# Fitting a minibinder to the OmdA domain

The site on this OmdA domain containing protein from Actinomycetes poses a problem of mixed chemistry. Acidic side chains lie beside a stretch of helix rich in alanine, with prolines, aromatic rings and an arginine nearby, so a binder has to accommodate both charged and nonpolar surface. All structures and binding outcomes described here were computed, and none was measured.

Target sequence: MEYLDLADRDEWEAWLAAHPGERSVWLRIGKERSPEGRLRIGPALEAALCFGWIDGHRKALDGDSFLQRYSPRTKRSPWSRRNRGIAEALVAAGRMRPAGLAEIERAKAEGRWPDAA

Starting minibinder, 92 residues: SLQTWRSLFAGVEKEHQKLSDDPDVTLAEVEAEMDHVSVFTGPLQRYEQKYKAAGLGDDKEGQEFFKTTFQKLSDIMDELKAMRARVRKRDQ

Backbone model:
């Protein structure tokens, strides 16, 4: 099974920028209690949301890490309360990229972004 | 590693070629790619700093990679700006 094993958030962001047309990818993520030096789930999710991607299923890999699936958002991709909260914080901090902003605006235009979220 | 970054940059080149070959490329696609290319530069600069800090500043392979890759990113951005201008005229 193929997956990305990237050193840090910078490599993950570079990958997202270089592969806007990719269908999906499995990304290796360090577990909370694993040795330091692995990309963690928080920074990985933030970067994905900035580029208009969404987290999907997880899979076990080994004692120190798991695989997290990421894919570009489609019209049918959900906006969970958790992901809306993260996205709103990224927008407020000026960290959201144009691709991520476009997905938020699409959801709002289609009535899929509740005001009381 | 340099091999990781060679692969990441190859992805940038592939996407650029795809847009260059598409007679129906949209303004939105060109502008999105300009953003992606601009985002790539900061991480590469930080990686070069780490590469030098690891004692590899005299490594010729690394020196050549960073020099040529930064130049190619600049060239790609110039080409995307030209593409944006052509698409704007086509769509008028």
């Amino acid at each position: 099974m193929e997956y990305l094993d990237l050193a840090d958030r910078d490599e993950w962001e570079a990958w997202l920028a270089a592969h806007p047309g990719e269908r999906s990818v499995w990304l290796r993520i360090g577990k909370e209690r694993s040795p330091e030096g692995r990309l963690r789930i928080g920074p990985a999710l933030e970067a994905a949301l900035c580029f208009g991607w969404i987290d999907g299923h997880r899979k076990a890999l080994d004692g120190d890490s798991f695989l997290q699936r990421y894919s570009p958002r489609t019209k049918r991709s959900p906006w969970s309360r958790r992901n809306r909260g993260i996205a709103e914080a990224l927008v407020a901090a000026g960290r959201m990229r144009p691709a991520g902003l476009a997905e938020i605006e699409r959801a709002k235009a289609e009535g899929r972004w509740p005001d009381a979220a | 590693s340099l091999q990781t970054w060679r692969s990441l940059f190859a992805g940038v080149e592939k996407e650029h070629q795809k847009l260059s070959d598409d007679p129906d490329v949209t303004l939105a696609e060109v502008e999105a790619e300009m953003d992606h290319v601009s985002v790539f530069t900061g991480p590469l600069q930080r990686y070069e700093q780490k590469y030098k800090a690891a004692g590899l500043g005299d490594d010729k392979e690394g020196q050549e990679f960073f020099k040529t890759t930064f130049q190619k990113l600049s060239d790609i951005m110039d080409e995307l700006k030209a593409m944006r201008a052509r698409v704007r005229k086509r769509d008028q």

The binder met the site with its first two helices. Each design made one change to the best binder so far, the incumbent, and was compared with it.

## 1. V12I

V12I left predicted affinity essentially unchanged. In the binder's first helix, valine had rested on target A18. Isoleucine also reached A17, but binder L8 lost contact with target E11. The extra methylene brought no net benefit, and valine stayed.

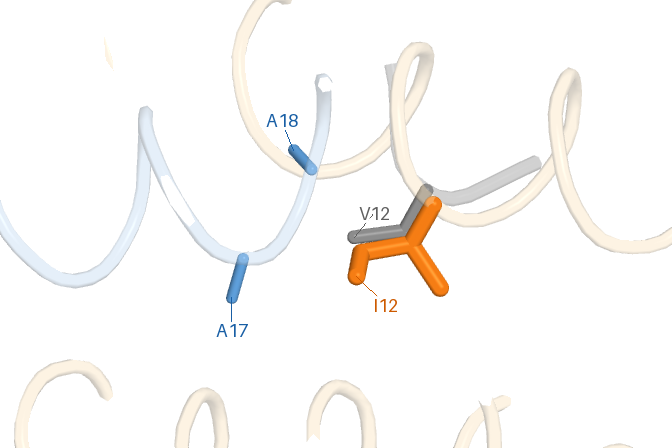
V12I beside target A17 and A18, with the old side chain gray, the new one orange and target residues blue. Throughout, dashed lines are the polar contacts of just the one model drawn; the text counts only contacts that most of the models share.

## 2. R46V

Predicted affinity fell sharply with R46V. The arginine, in the second helix, had lain against target D10 and formed a salt bridge with it. With valine, no reliable binding pose emerged, plausibly because a short hydrocarbon offers a carboxylate neither charge nor hydrogen bonds.

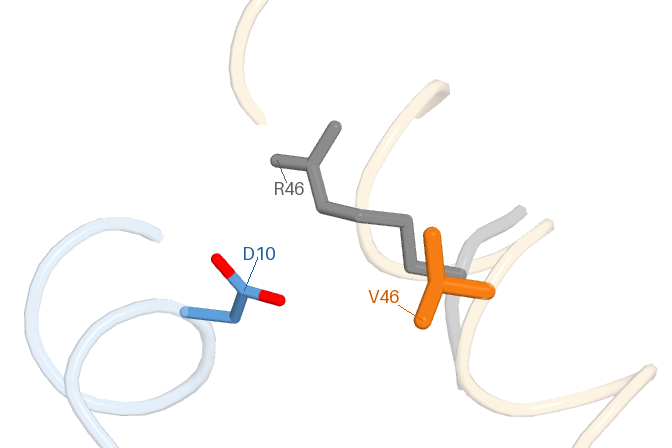
R46V with target D10.

## 3. S1D

S1D also caused a large fall in predicted affinity. The serine, in a loop at the binder's amino terminus, had only grazed target E11, yet the variant could not be placed with confidence. Repulsion between carboxylates is possible, though so slight a contact hardly explains the loss.

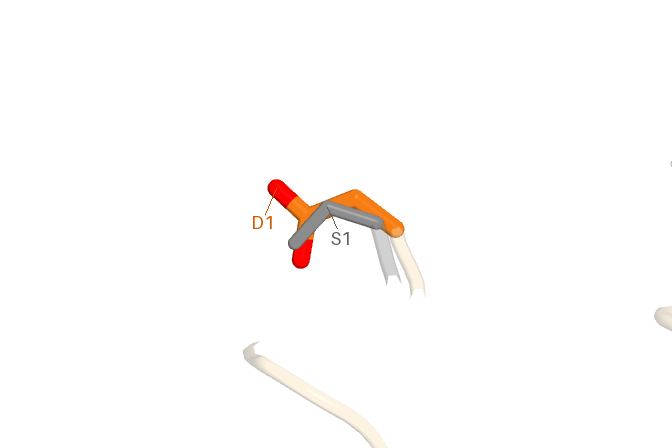
S1D laid onto the earlier design's pose, with no target residue near enough to draw.

## 4. H36V

With H36V, predicted affinity fell steeply. Histidine had spanned target A17, P20 and F51 from the second helix, whereas valine touched only A17. Lost packing, lost polarity or branching close to the backbone could each have contributed. The starting design remained the incumbent.

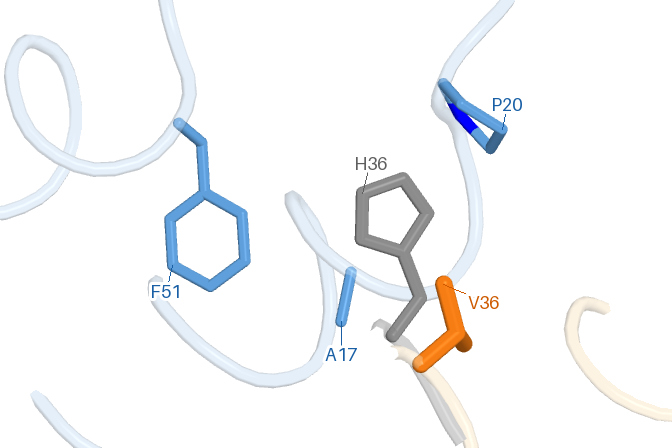
H36V near target A17, P20 and F51.

## 5. L8E

L8E brought a heavy fall in predicted affinity. This first-helix leucine had nestled against target E11, A14 and W15, and glutamate left the binder without a dependable pose. A carboxylate there would probably shed water to face nonpolar surface while also approaching another negative charge.

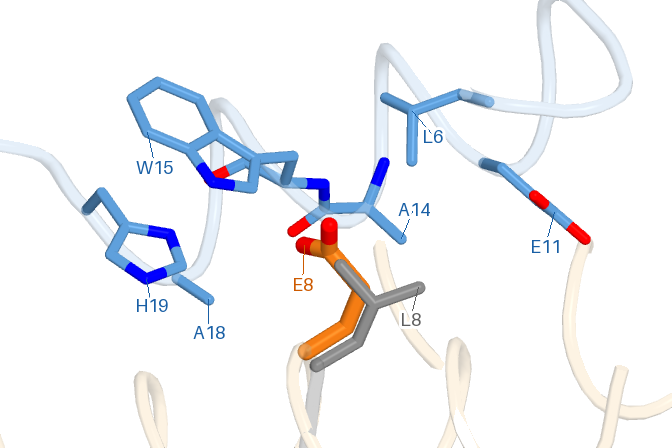
L8E laid onto the earlier design's pose, among target L6, E11, A14, W15, A18 and H19.

## 6. E15D

Predicted affinity fell with E15D. Both acids packed against target P20 from the first helix, but binder L8 no longer met target E11 in the variant. Since charge was conserved, aspartate's shorter reach or weaker preference for helices may have been responsible. Glutamate was retained.

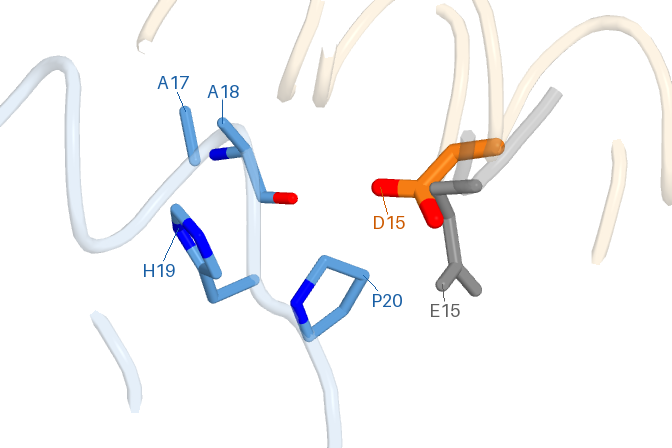
E15D alongside target A17, A18, H19 and P20.

## 7. R46H

R46H made predicted affinity fall, though less severely than valine had. Histidine still packed on target D10, but a hydrogen bond replaced the salt bridge. Binder W5 gained contact with D10 without making up the loss. Together, the variants suggested that a polar partner helps at 46 and a long, positive one helps more.

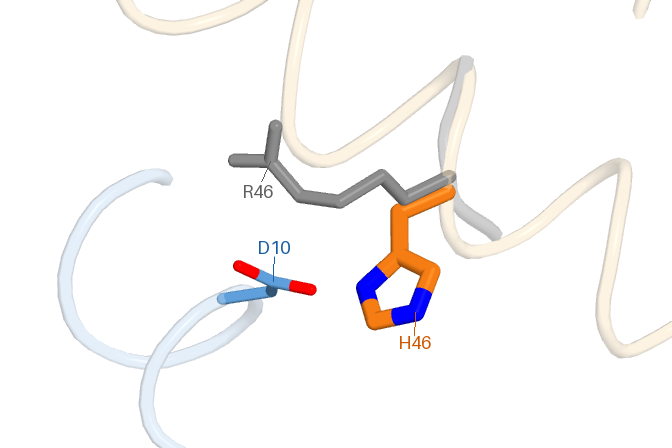
R46H facing target D10.

## 8. K50Y

A large fall in predicted affinity followed K50Y. Farther along the second helix, lysine had formed a salt bridge with D8 in a target loop. The tyrosine variant found no convincing pose, suggesting that a neutral ring could not stand in for the flexible cation.

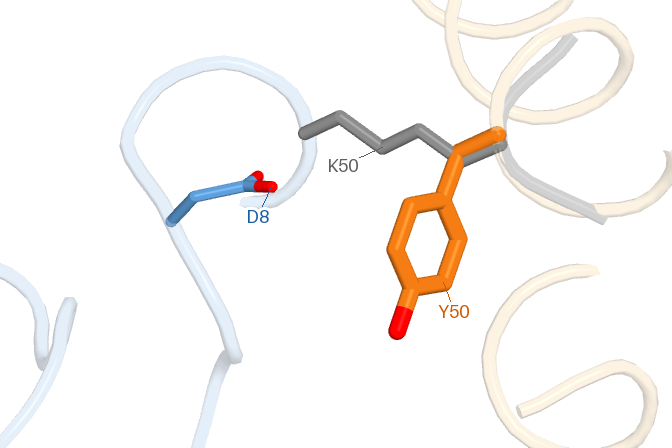
K50Y with target D8.

## 9. H36N

Predicted affinity rose with H36N, and this design became the incumbent. Asparagine kept histidine's contact with target A17 but gave up P20 and F51. Valine had done just the same, so the contacts cannot explain their opposite outcomes. A compact polar side chain, without valine's branch beside the backbone, may simply fit this spot better.

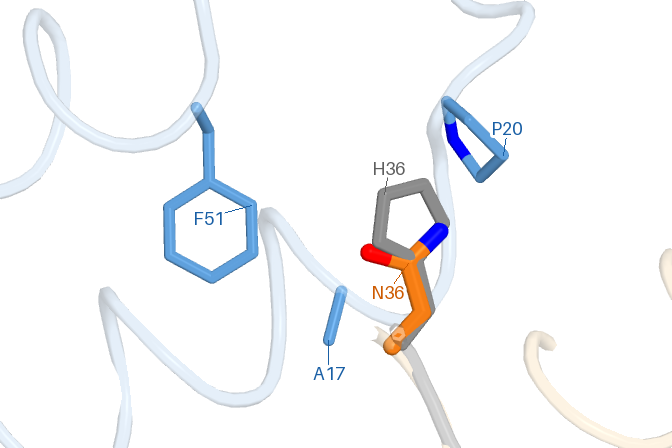
H36N near target A17, P20 and F51.

## 10. L8V

L8V caused predicted affinity to fall below that of the new incumbent. Valine kept target A14 and W15 but lost E11. Elsewhere, binder V39 and F40 reached target A17, and binder D35 gained a backbone hydrogen bond with target R97, while binder R46 stopped packing on target D10. The shorter side chain may have filled its patch less well and let the helices shift.

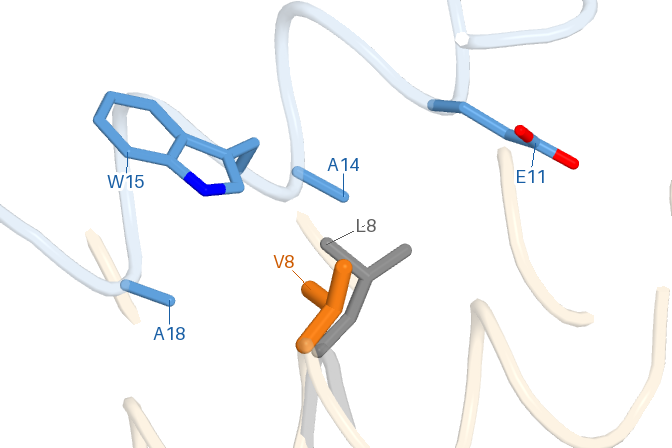
L8V among target E11, A14, W15 and A18.

## 11. N36P

With N36P, predicted affinity fell a long way. Proline touched target A17 as asparagine had, but binder V39 came away from target F51. Lacking a backbone amide hydrogen, proline probably distorted this part of the second helix. Asparagine stayed.

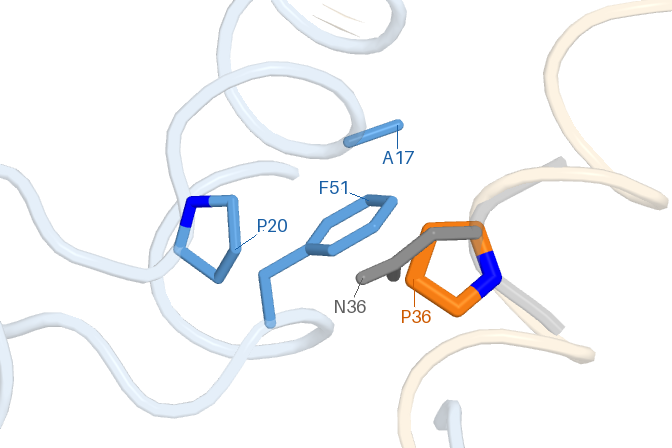
N36P near target A17, P20 and F51.

## 12. P43R

P43R produced a rise in predicted affinity and joined H36N in the incumbent. Proline, in the second helix, had merely packed on target D10. Arginine lay against D10 and E13 and formed salt bridges with both. Binder K50 also paired with D10, and binder F40 reached target A18, although binder L8 lost target A14 and binder R46 kept only its salt bridge. Better charge matching was the likely benefit, perhaps helped by removing a proline from the helix.

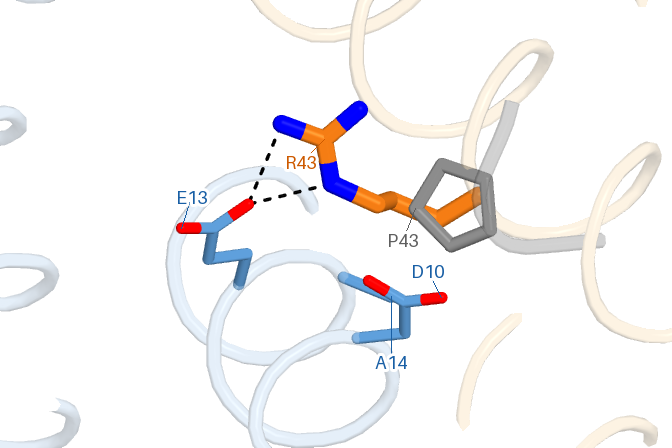
P43R with target D10, E13 and A14.

## 13. F40L

Predicted affinity fell with F40L. From the second helix, phenylalanine had covered target A14 and A18, which leucine only brushed. Binder R43 also stopped packing on target E13. New contacts, from binder L8 to target A14, V39 to E13 and N36 to the backbone of A17, did not compensate. Alanines offer little relief, so a broad ring probably covers them better.

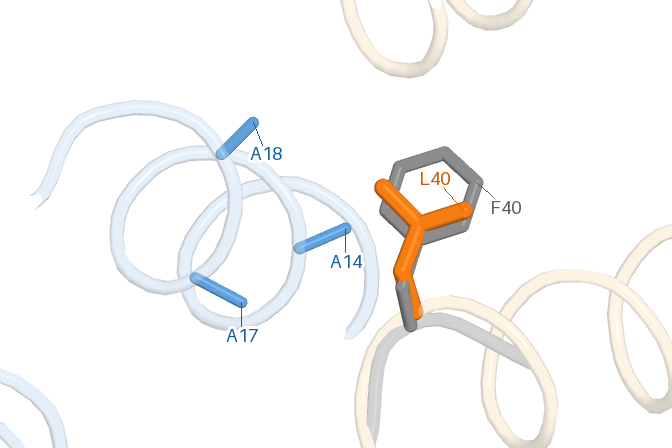
F40L over target A14, A17 and A18.

## 14. E33R

E33R made no appreciable difference to predicted affinity. At the margin of the interface, this second-helix glutamate had skimmed target A17 and P20, and arginine skimmed only P20. Binder N36 gained a hydrogen bond to the backbone of A17. Neither charge had a partner on the target, which may explain the indifference, and the incumbent stood.

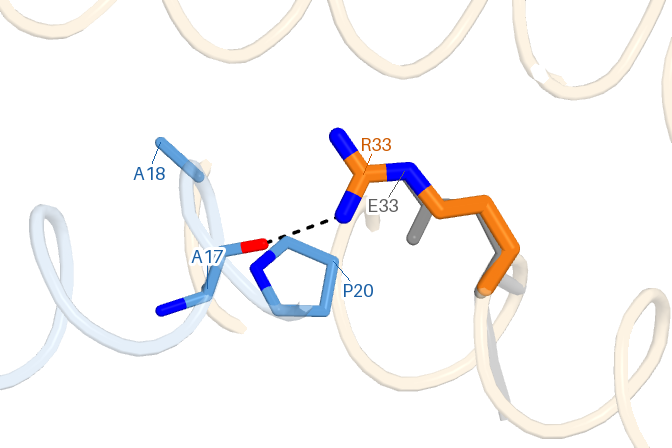
E33R near target A17, A18 and P20.

## 15. L8F

Predicted affinity held about level with L8F. Leucine in the incumbent touched target E11 and W15. Phenylalanine added L6 and A14, while binder R43 lost its packing on target E13. Given the glutamate and valine results, position 8 seemed to need a nonpolar group of about leucine's size or larger. Leucine was kept.

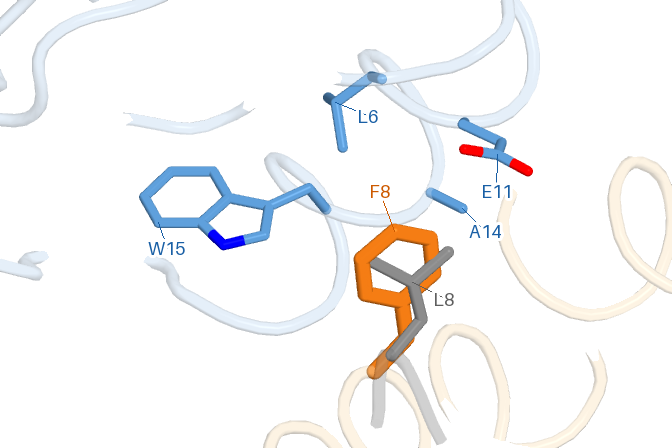
L8F among target L6, E11, A14 and W15.

## 16. K50R

After K50R, predicted affinity stayed much the same. Arginine reproduced lysine's salt bridges with target D8 and D10. Set against the tyrosine result, this suggested that positive charge mattered more than which group carried it. The incumbent kept its lysine.

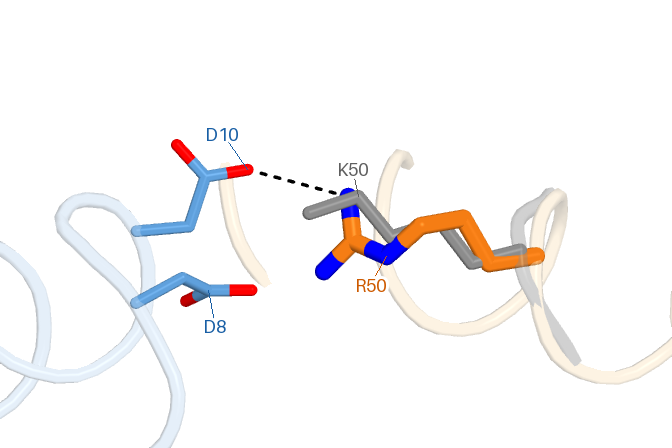
K50R facing target D8 and D10.

## 17. E13Q

E13Q had no clear effect on predicted affinity. Neither glutamate nor glutamine at this position in the binder's first helix made lasting contact with the target, so removing the charge presumably mattered little. The change was not carried forward.

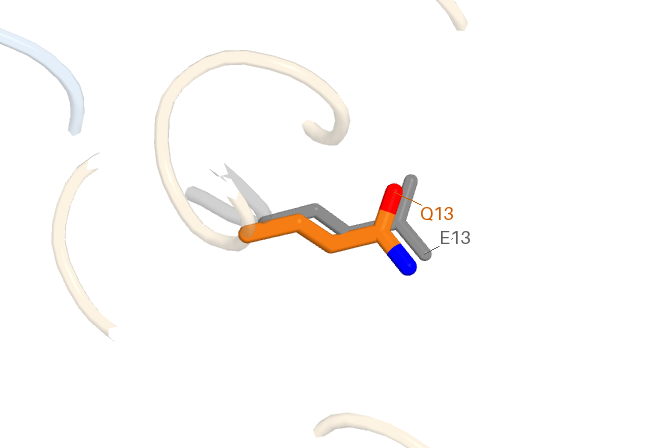
E13Q, with no target residue near enough to draw.

## The resulting binder

The best overall was design 12, carrying H36N and P43R. Its predicted affinity was far above that of the start, and its interface was modelled with confidence.

Final sequence: SLQTWRSLFAGVEKEHQKLSDDPDVTLAEVEAEMDNVSVFTGRLQRYEQKYKAAGLGDDKEGQEFFKTTFQKLSDIMDELKAMRARVRKRDQ

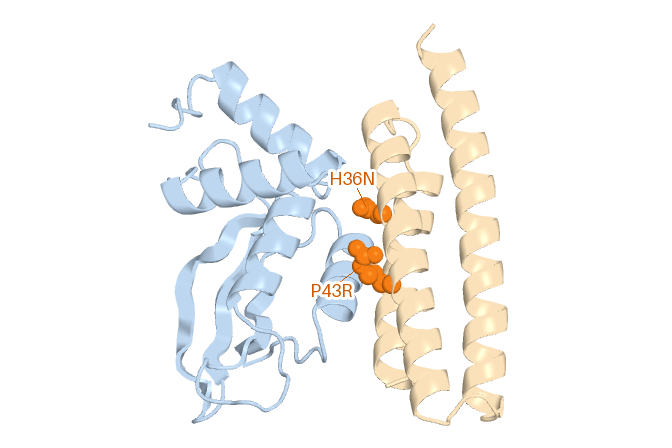
The whole final complex, target pale blue and binder pale orange, with the side chains changed by H36N and P43R as orange spheres.

## What this target wants

The predictions favored long, positive side chains along one face of the second helix, with binder R43, R46 and K50 meeting the acidic cluster of target D8, D10 and E13. Arginine served as well as lysine at 50, while the neutral replacements at 46 and 50 were costly.

Over the nonpolar surface, they favored bulk: leucine or phenylalanine at binder position 8 against target W15, and phenylalanine at 40 across target A14 and A18. Valine sufficed at 12, glutamate was preferred to aspartate at 15, and compact, polar asparagine did best at 36. Binder W5 hydrogen-bonded to target E11, binder D35 paired with target R97, and binder V39 packed on target A17, F51 and R97, but these positions were never varied, so their preferences remain untested.

The predictions argued against acids at binder positions 1 and 8, smaller side chains at 8 and 40, and valine or proline at 36. Extra contact alone, as with V12I and L8F, did not raise predicted affinity.